# Editing a nanobody against an E. coli endonuclease

The target was an uncharacterized endonuclease from Escherichia coli O157:H7, or possibly one domain of it. The site spanned several helices and their neighbouring loops, mixing hydrophobic side chains with polar and charged ones.

Target sequence: DIHGRVVRVLDGDTIEVMDSRKAVRIRLVNIDAPEKKQDYGRWSTDMMKSLVAGKTVTVTYFQRDRYGRMLGQVYAPDGMNVNQFMVRAGAAWVYEQYNTDPVLPVLQNEARQQKRGLWSDADPVPPWIWRHRK

Starting nanobody sequence: QVQLVESGGGLVQAGGSLRLSCAASGFTDRILQMGWYRQAPGKQRELVAAITNLGSIRYADFVEGRFTISRGNAKNTVYLQMNSLSVEDTAVYYCATIAIGTSGGLYTYWGQGTQVTVSS

Computed backbone of the complex, before any changes:
């Protein structure tokens, strides 16, 4: 596990955490946040900042993605599961094709029903679709 | 005893303006977002505008630059300046908040709503 202070929030699913004397870029596993230029991208980033910026988090490492980023599960100091919270708040999508957390689809449905965050849009576009439209 | 109190609604001629206010009180939770939704008779409640605690803003497409959301000097007050109103804007406007509780729970709170009626 990594226990370290969050020194940078890049977007709604990517943060940098100090591990010893080295900042490590962590991609939140199982979720995909709207891109910075996509609708709700800045909103999603603000949500992540509100949860973790400047705080010490715990990261459970799983694997590296094809871009060399570490995929991880992030926990706030009080034990809150940040990956799950981002989905529950409508700040990120469940990456259904690769998802290993059975709680995430339930939380996404709750966010849809409550019209939270990105689910306030009538026709929200998943980030993995949006990337290919450009 | 969380309260969201909307004000500023009323009857206005098409082309006119209204300014809605929402004051939030009684929160022990940290507010993450404040915003405005509206519901016309027979329609689903829909987002109009939202602003996060860090200042990011989202408008619904139908706003088309006519409305402006802003925060008051106190962080728990939000305004909606509505210009160039048309009959299609007639609805009950609700203030809403998303807040995080001390135990990490996520809560959505709604005001009672304020009627906006635009006459032609």

Residues are numbered sequentially along each chain, not by an antibody scheme. All structures and binding outcomes here were predicted, and none was tested by experiment.

At the start, the binder's CDR1 and CDR2 loops lay along the target helix carrying Trp43, Asp46, Met47 and Ser50, while CDR3 reached the target's Phe85, Arg88 and Arg116. In each round, a script edited the running best, and the variant was compared with it.

## Round 1: Q33V

Q33V probably made little difference to predicted binding. The binder's Gln33, in CDR1, had rested against target Trp43 and hydrogen-bonded to it. Valine cannot make that bond, but it still touched Trp43 and added target Met47. Binder Tyr37 also lost its hydrogen bond to target Ser120. The added hydrophobic contact may have offset the polar losses. The starting design remained the running best.

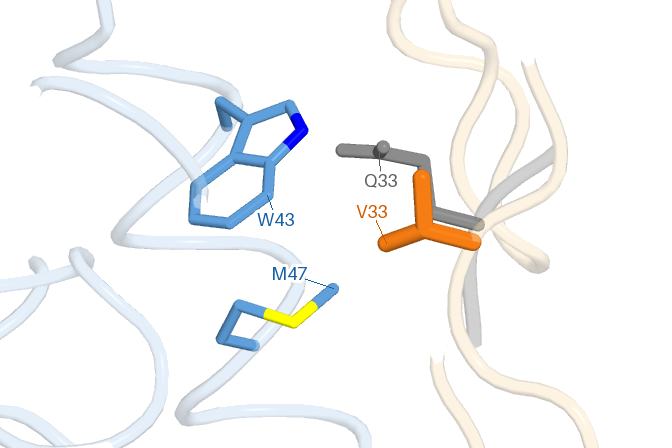
Q33V beside target Trp43 and Met47, with the old side chain gray, the new one orange and target residues blue. These views use one predicted model apiece and draw its polar contacts as dashes; some don't hold up in repeat predictions, and the text doesn't count them.

## Round 2: Q33I+N53K+T108Y

The predicted effect of Q33I+N53K+T108Y on binding, judged against the running best, was a large reduction. The edits replaced a hydrogen-bonding residue in each CDR: binder Gln33, Asn53 and Thr108 had bonded to target Trp43, Ser50 and Arg116, respectively. Losing those bonds may have hurt, but the variant could not be placed reliably on the target, and no single edit could be blamed. It was dropped.

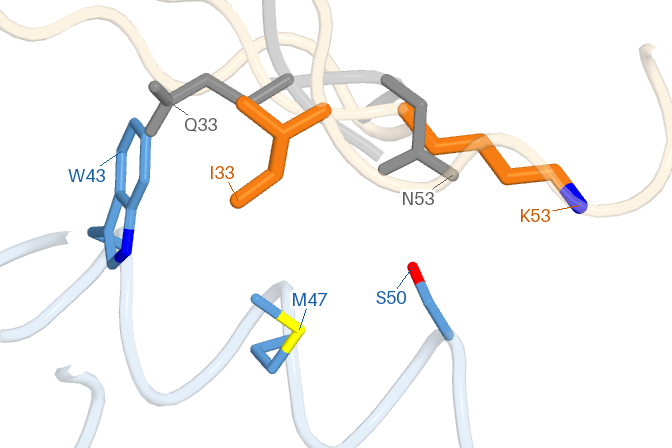
Q33I and N53K with target Trp43, Met47 and Ser50.

## Round 3: I100V

The I100V variant underperformed the running best in modelled binding. In CDR3, binder Ile100 had leaned on target Met80 and Phe85. Valine is one carbon smaller and may have filled that hydrophobic patch less well in this sequence, though the complex was too uncertain to show it. The edit was set aside.

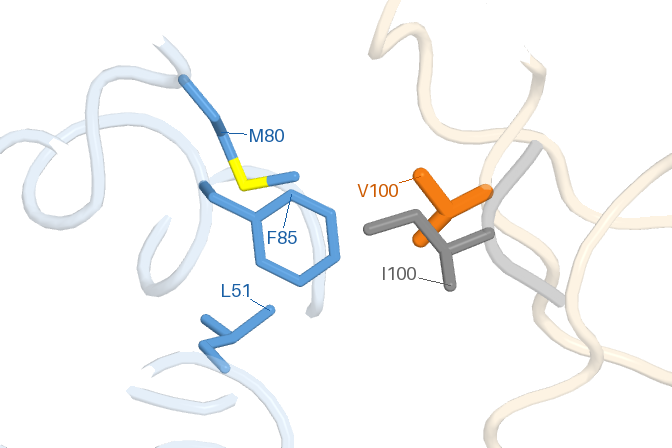
I100V with target Leu51, Met80 and Phe85.

## Round 4: R58H

Per the model, binding after R58H moved neither up nor down to any real degree. The binder's Arg58, in CDR2, had lain against target Asp39 and Tyr40 and formed salt bridges with target Asp39 and Asp121. Histidine kept the packing and traded the bridges for a hydrogen bond to Tyr40.

Among other changes, target Lys115 gained a hydrogen bond with binder Gln44 and lost its backbone bond with binder Tyr37. Gains and losses seemed to cancel, and the starting design stayed.

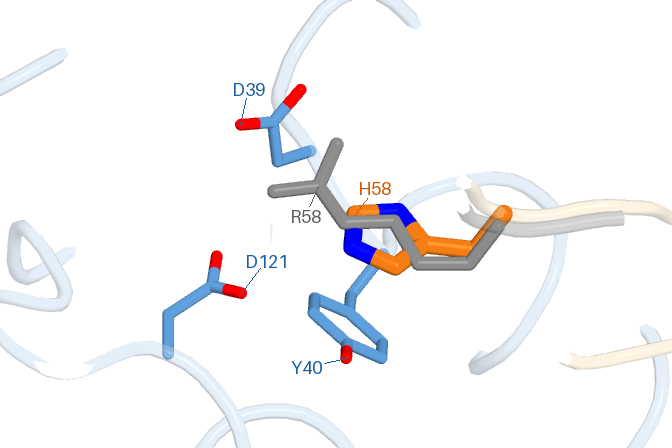
R58H with target Asp39, Tyr40 and Asp121.

## Round 5: L106I

With L106I in the binder, predicted binding more or less stayed put. Leucine and isoleucine at this CDR3 position both nestled against target Phe85, Arg88, Ala89 and Arg116, suggesting that the patch tolerated different branching at the same size. Elsewhere, binder Tyr37 gained packing with target Ser120, and binder Arg30 lost its hydrogen bond to the backbone of target Ser50. The edit was not kept.

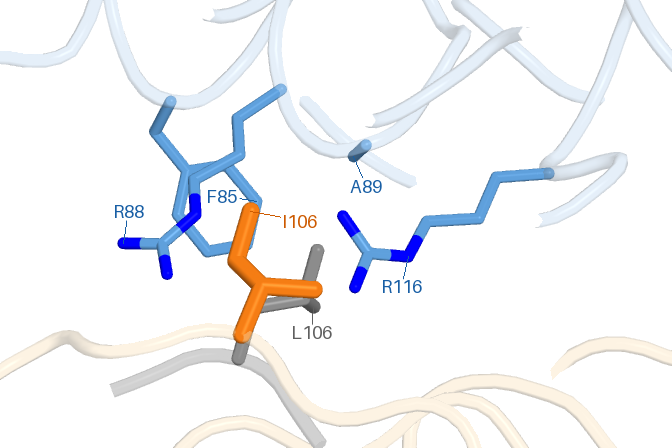
L106I with target Phe85, Arg88, Ala89 and Arg116.

## Round 6: G104R

Computed affinity following G104R increased slightly over the running best. The binder's Gly104, in CDR3, had offered a backbone hydrogen bond to target Arg88. Arginine preserved it, stretched across target Asp78 and Met80, and hydrogen-bonded to the Asp78 backbone. Reaching this target loop plausibly supplied the small gain in this setting. The variant became the running best.

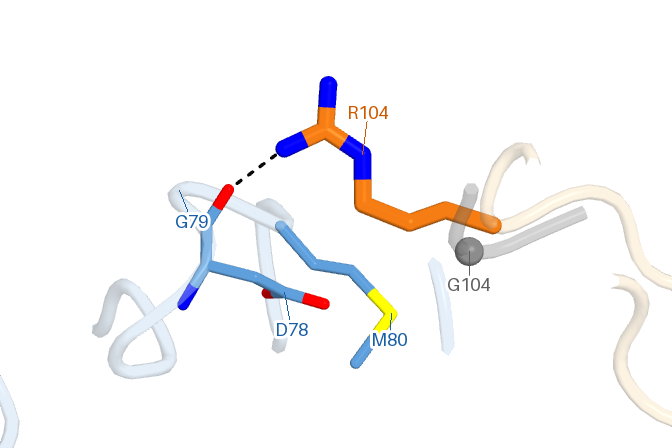
G104R with target Asp78, Gly79 and Met80.

## Round 7: Q33E+R58K+R104G

Q33E+R58K+R104G probably impaired binding, and severely so in the prediction. Binder Gln33, which had bonded to target Trp43, became an acid. Binder Arg58, the partner of target Asp39 and Asp121, became lysine, and the newly added Arg104 was removed.

No trustworthy complex emerged, so the new contacts were unknown. Burying a charge beside tryptophan could be costly, but this round did not isolate that effect. The G104R design stayed.

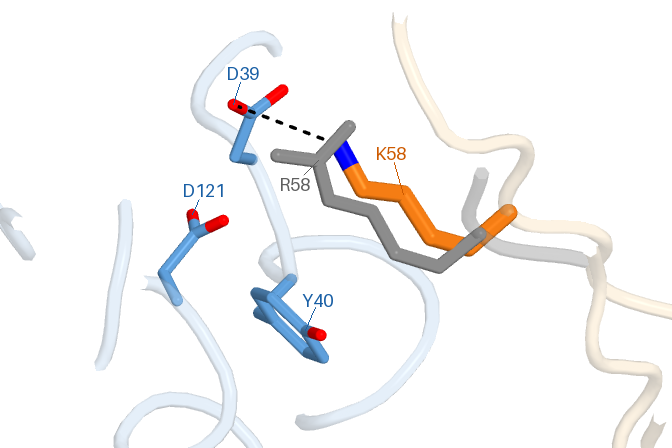
R58K with target Asp39, Tyr40 and Asp121.

## Round 8: D29F+R104G+T108D

Judged against the running best, the modelled effect of D29F+R104G+T108D was a slight reduction in binding. Binder position 29, in CDR1, made no lasting target contact before or after. Binder Gly104 gave up arginine's hold on target Asp78 and only grazed target Met80, Phe85 and Arg88. In CDR3, Asp108 replaced threonine's hydrogen bond to target Arg116 with a salt bridge, but sat near the like charge of target Glu110.

The binder also shifted, its Gln33 and Thr52 losing hydrogen bonds to target Trp43 and Asp46 while other bonds formed. The causes could not be separated, and the variant was dropped.

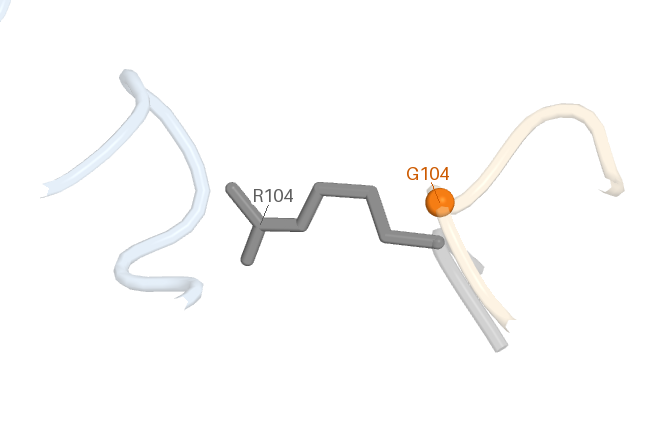
R104G, with the old binder laid onto the new pose.

## Round 9: R58H

Now tried alongside Arg104, R58H slightly underperformed the running best in predicted binding. Histidine again exchanged the salt bridges to target Asp39 and Asp121 for a hydrogen bond to target Tyr40. Binder Arg104 switched to a salt bridge with target Asp78, releasing that residue's backbone.

Here and in round 4, binder Asp61 came close to target Asp39, a repulsion that a mostly neutral histidine would do little to offset. Any such cost was probably small, given the earlier tie. Arg58 was retained.

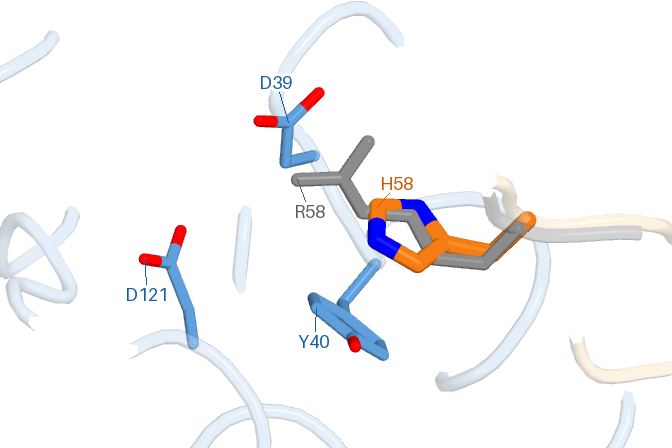
R58H beside target Asp39, Tyr40 and Asp121.

## Round 10: I100V+T108D

Per the model, binding after I100V+T108D moved upward from the running best. Binder Val100 kept isoleucine's contact with target Phe85 but lost Met80. Binder Asp108 settled against target Arg116, forming a salt bridge where threonine had made a hydrogen bond.

The charge pair was a tempting explanation, since I100V alone had fared worse. However, that earlier variant lacked Arg104, and T108D had also been part of a slight loss, so the credit belonged to the combination. Both edits joined G104R in the running best.

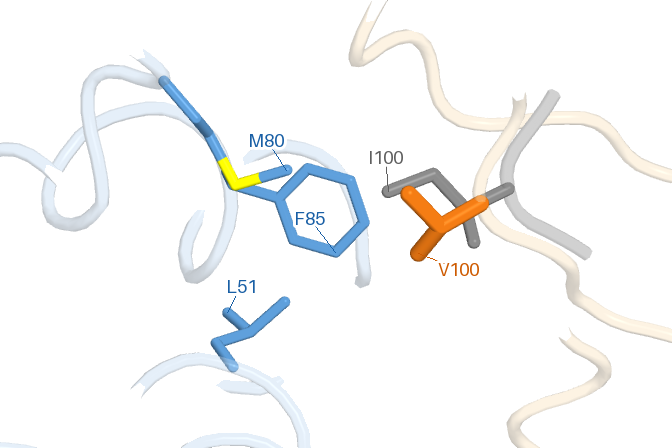
I100V beside target Leu51, Met80 and Phe85.

## Round 11: N53T+L106E

With N53T+L106E in the binder, expected binding went down sharply. Binder Asn53 had hydrogen-bonded to target Ser50, and Leu106 had covered the patch around target Phe85 and Ala89. Although target arginines flank that patch, glutamate would have to shed water to sit on its hydrophobic floor. The branched threonine might also have missed Ser50. Both ideas remained guesses because the binder's placement was uncertain, and neither edit was kept.

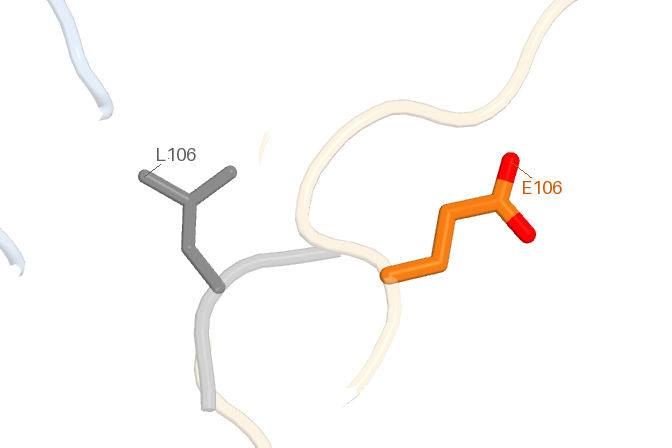
L106E, with the old binder superimposed on the new pose.

## Round 12: D29S+R58K+R104G

Following D29S+R58K+R104G, predicted affinity increased relative to the running best. Binder Ser29, like the aspartate before it, had no consistent target partner. Binder Lys58 stayed against target Asp39 and Tyr40, keeping the salt bridge to Asp39 but not to Asp121. Binder Gly104 merely brushed the target's Asp78 and Met80, where arginine had made fuller contact.

These contacts did not explain the gain. All three edits were carried forward, undoing G104R.

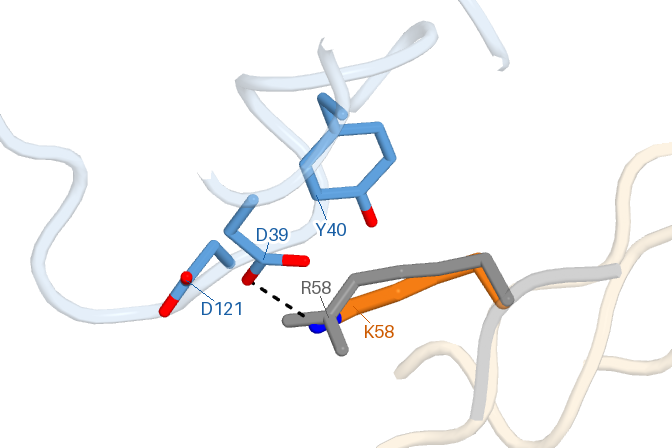
R58K beside target Asp39, Tyr40 and Asp121.

## Round 13: K58W+G104N+L106W

K58W+G104N+L106W probably weakened binding greatly, according to the prediction. The edits removed the binder's charge facing target Asp39, replaced a flexible CDR3 glycine, and put the largest side chain where leucine had met target Phe85. Lost charge pairing or crowding could have been responsible, but there was no dependable structure to check. The running best was unchanged.

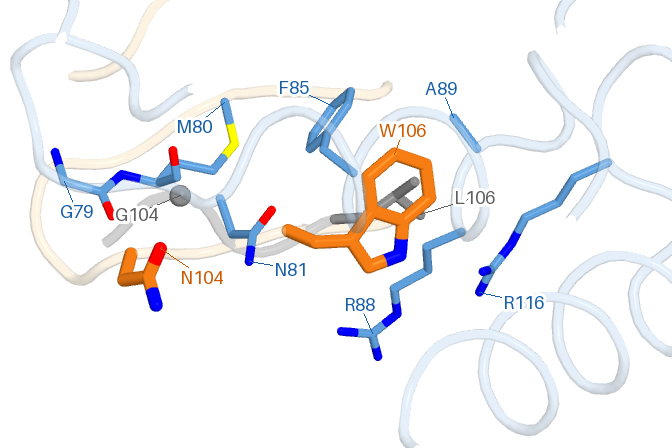
L106W and G104N with target residues including Met80, Phe85, Arg88 and Arg116.

## Round 14: L106F

The computed effect of L106F on binding, against the running best, was an improvement. Binder Phe106 met the same target residues as leucine had: Phe85, Arg88, Ala89 and Arg116. Nearby, binder Ile98 gained contact with target Ala89, and binder Val100 with target Met80. A flat aromatic ring can lie well against other rings and arginine side chains, and it may have seated CDR3 more snugly. The edit was kept.

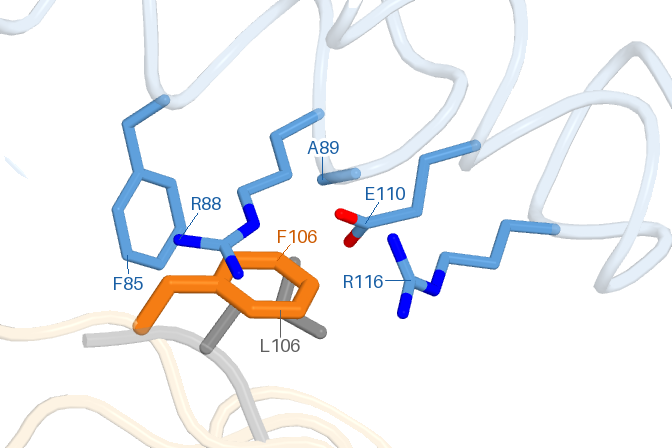
L106F with target Phe85, Arg88, Ala89, Glu110 and Arg116.

## The resulting design

The round 14 variant was the overall best, carrying D29S+R58K+I100V+L106F+T108D. Its predicted binding was far better than the starting design's, and its interface was modelled with confidence.

Final sequence: QVQLVESGGGLVQAGGSLRLSCAASGFTSRILQMGWYRQAPGKQRELVAAITNLGSIKYADFVEGRFTISRGNAKNTVYLQMNSLSVEDTAVYYCATIAVGTSGGFYDYWGQGTQVTVSS

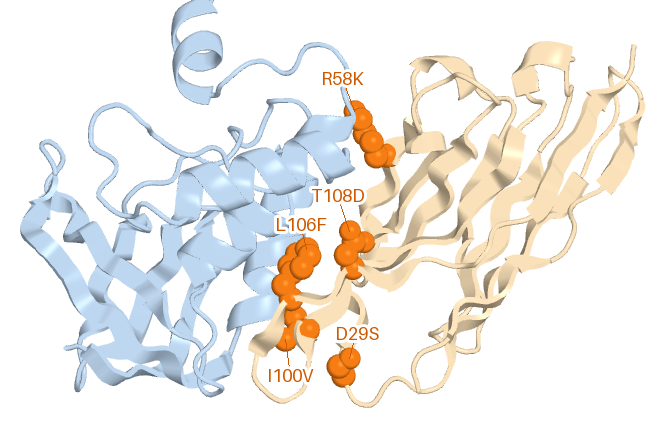
The whole final complex, with the target pale blue, the binder pale orange and side chains that differ from the start as orange spheres.

## What this target wants from a binder

The predictions favored a hydrophobic CDR3 surface over target Phe85, built from binder Ile98, Val100 and Phe106. At position 106, phenylalanine beat leucine as a single edit, while isoleucine only matched leucine. Valine at 100 hurt alone and advanced only together with Asp108.

Around that patch, the favored design paired opposite charges: binder Asp108 with target Arg116, and binder Lys58 with target Asp39. Histidine at 58 was level with arginine or slightly worse. Along the target helix, polar binder residues Gln33, Thr52, Asn53 and Ser56 supplied hydrogen bonds, although valine was tolerated at 33, and positions 52 and 56 were never varied. Position 104 accepted arginine or glycine depending on the other edits.

The predictions argued against combinations that put glutamate or tryptophan at binder position 106, replaced Asn53, charged position 33 or placed tryptophan at 58. Each appeared only alongside other edits, so their individual costs remained unknown.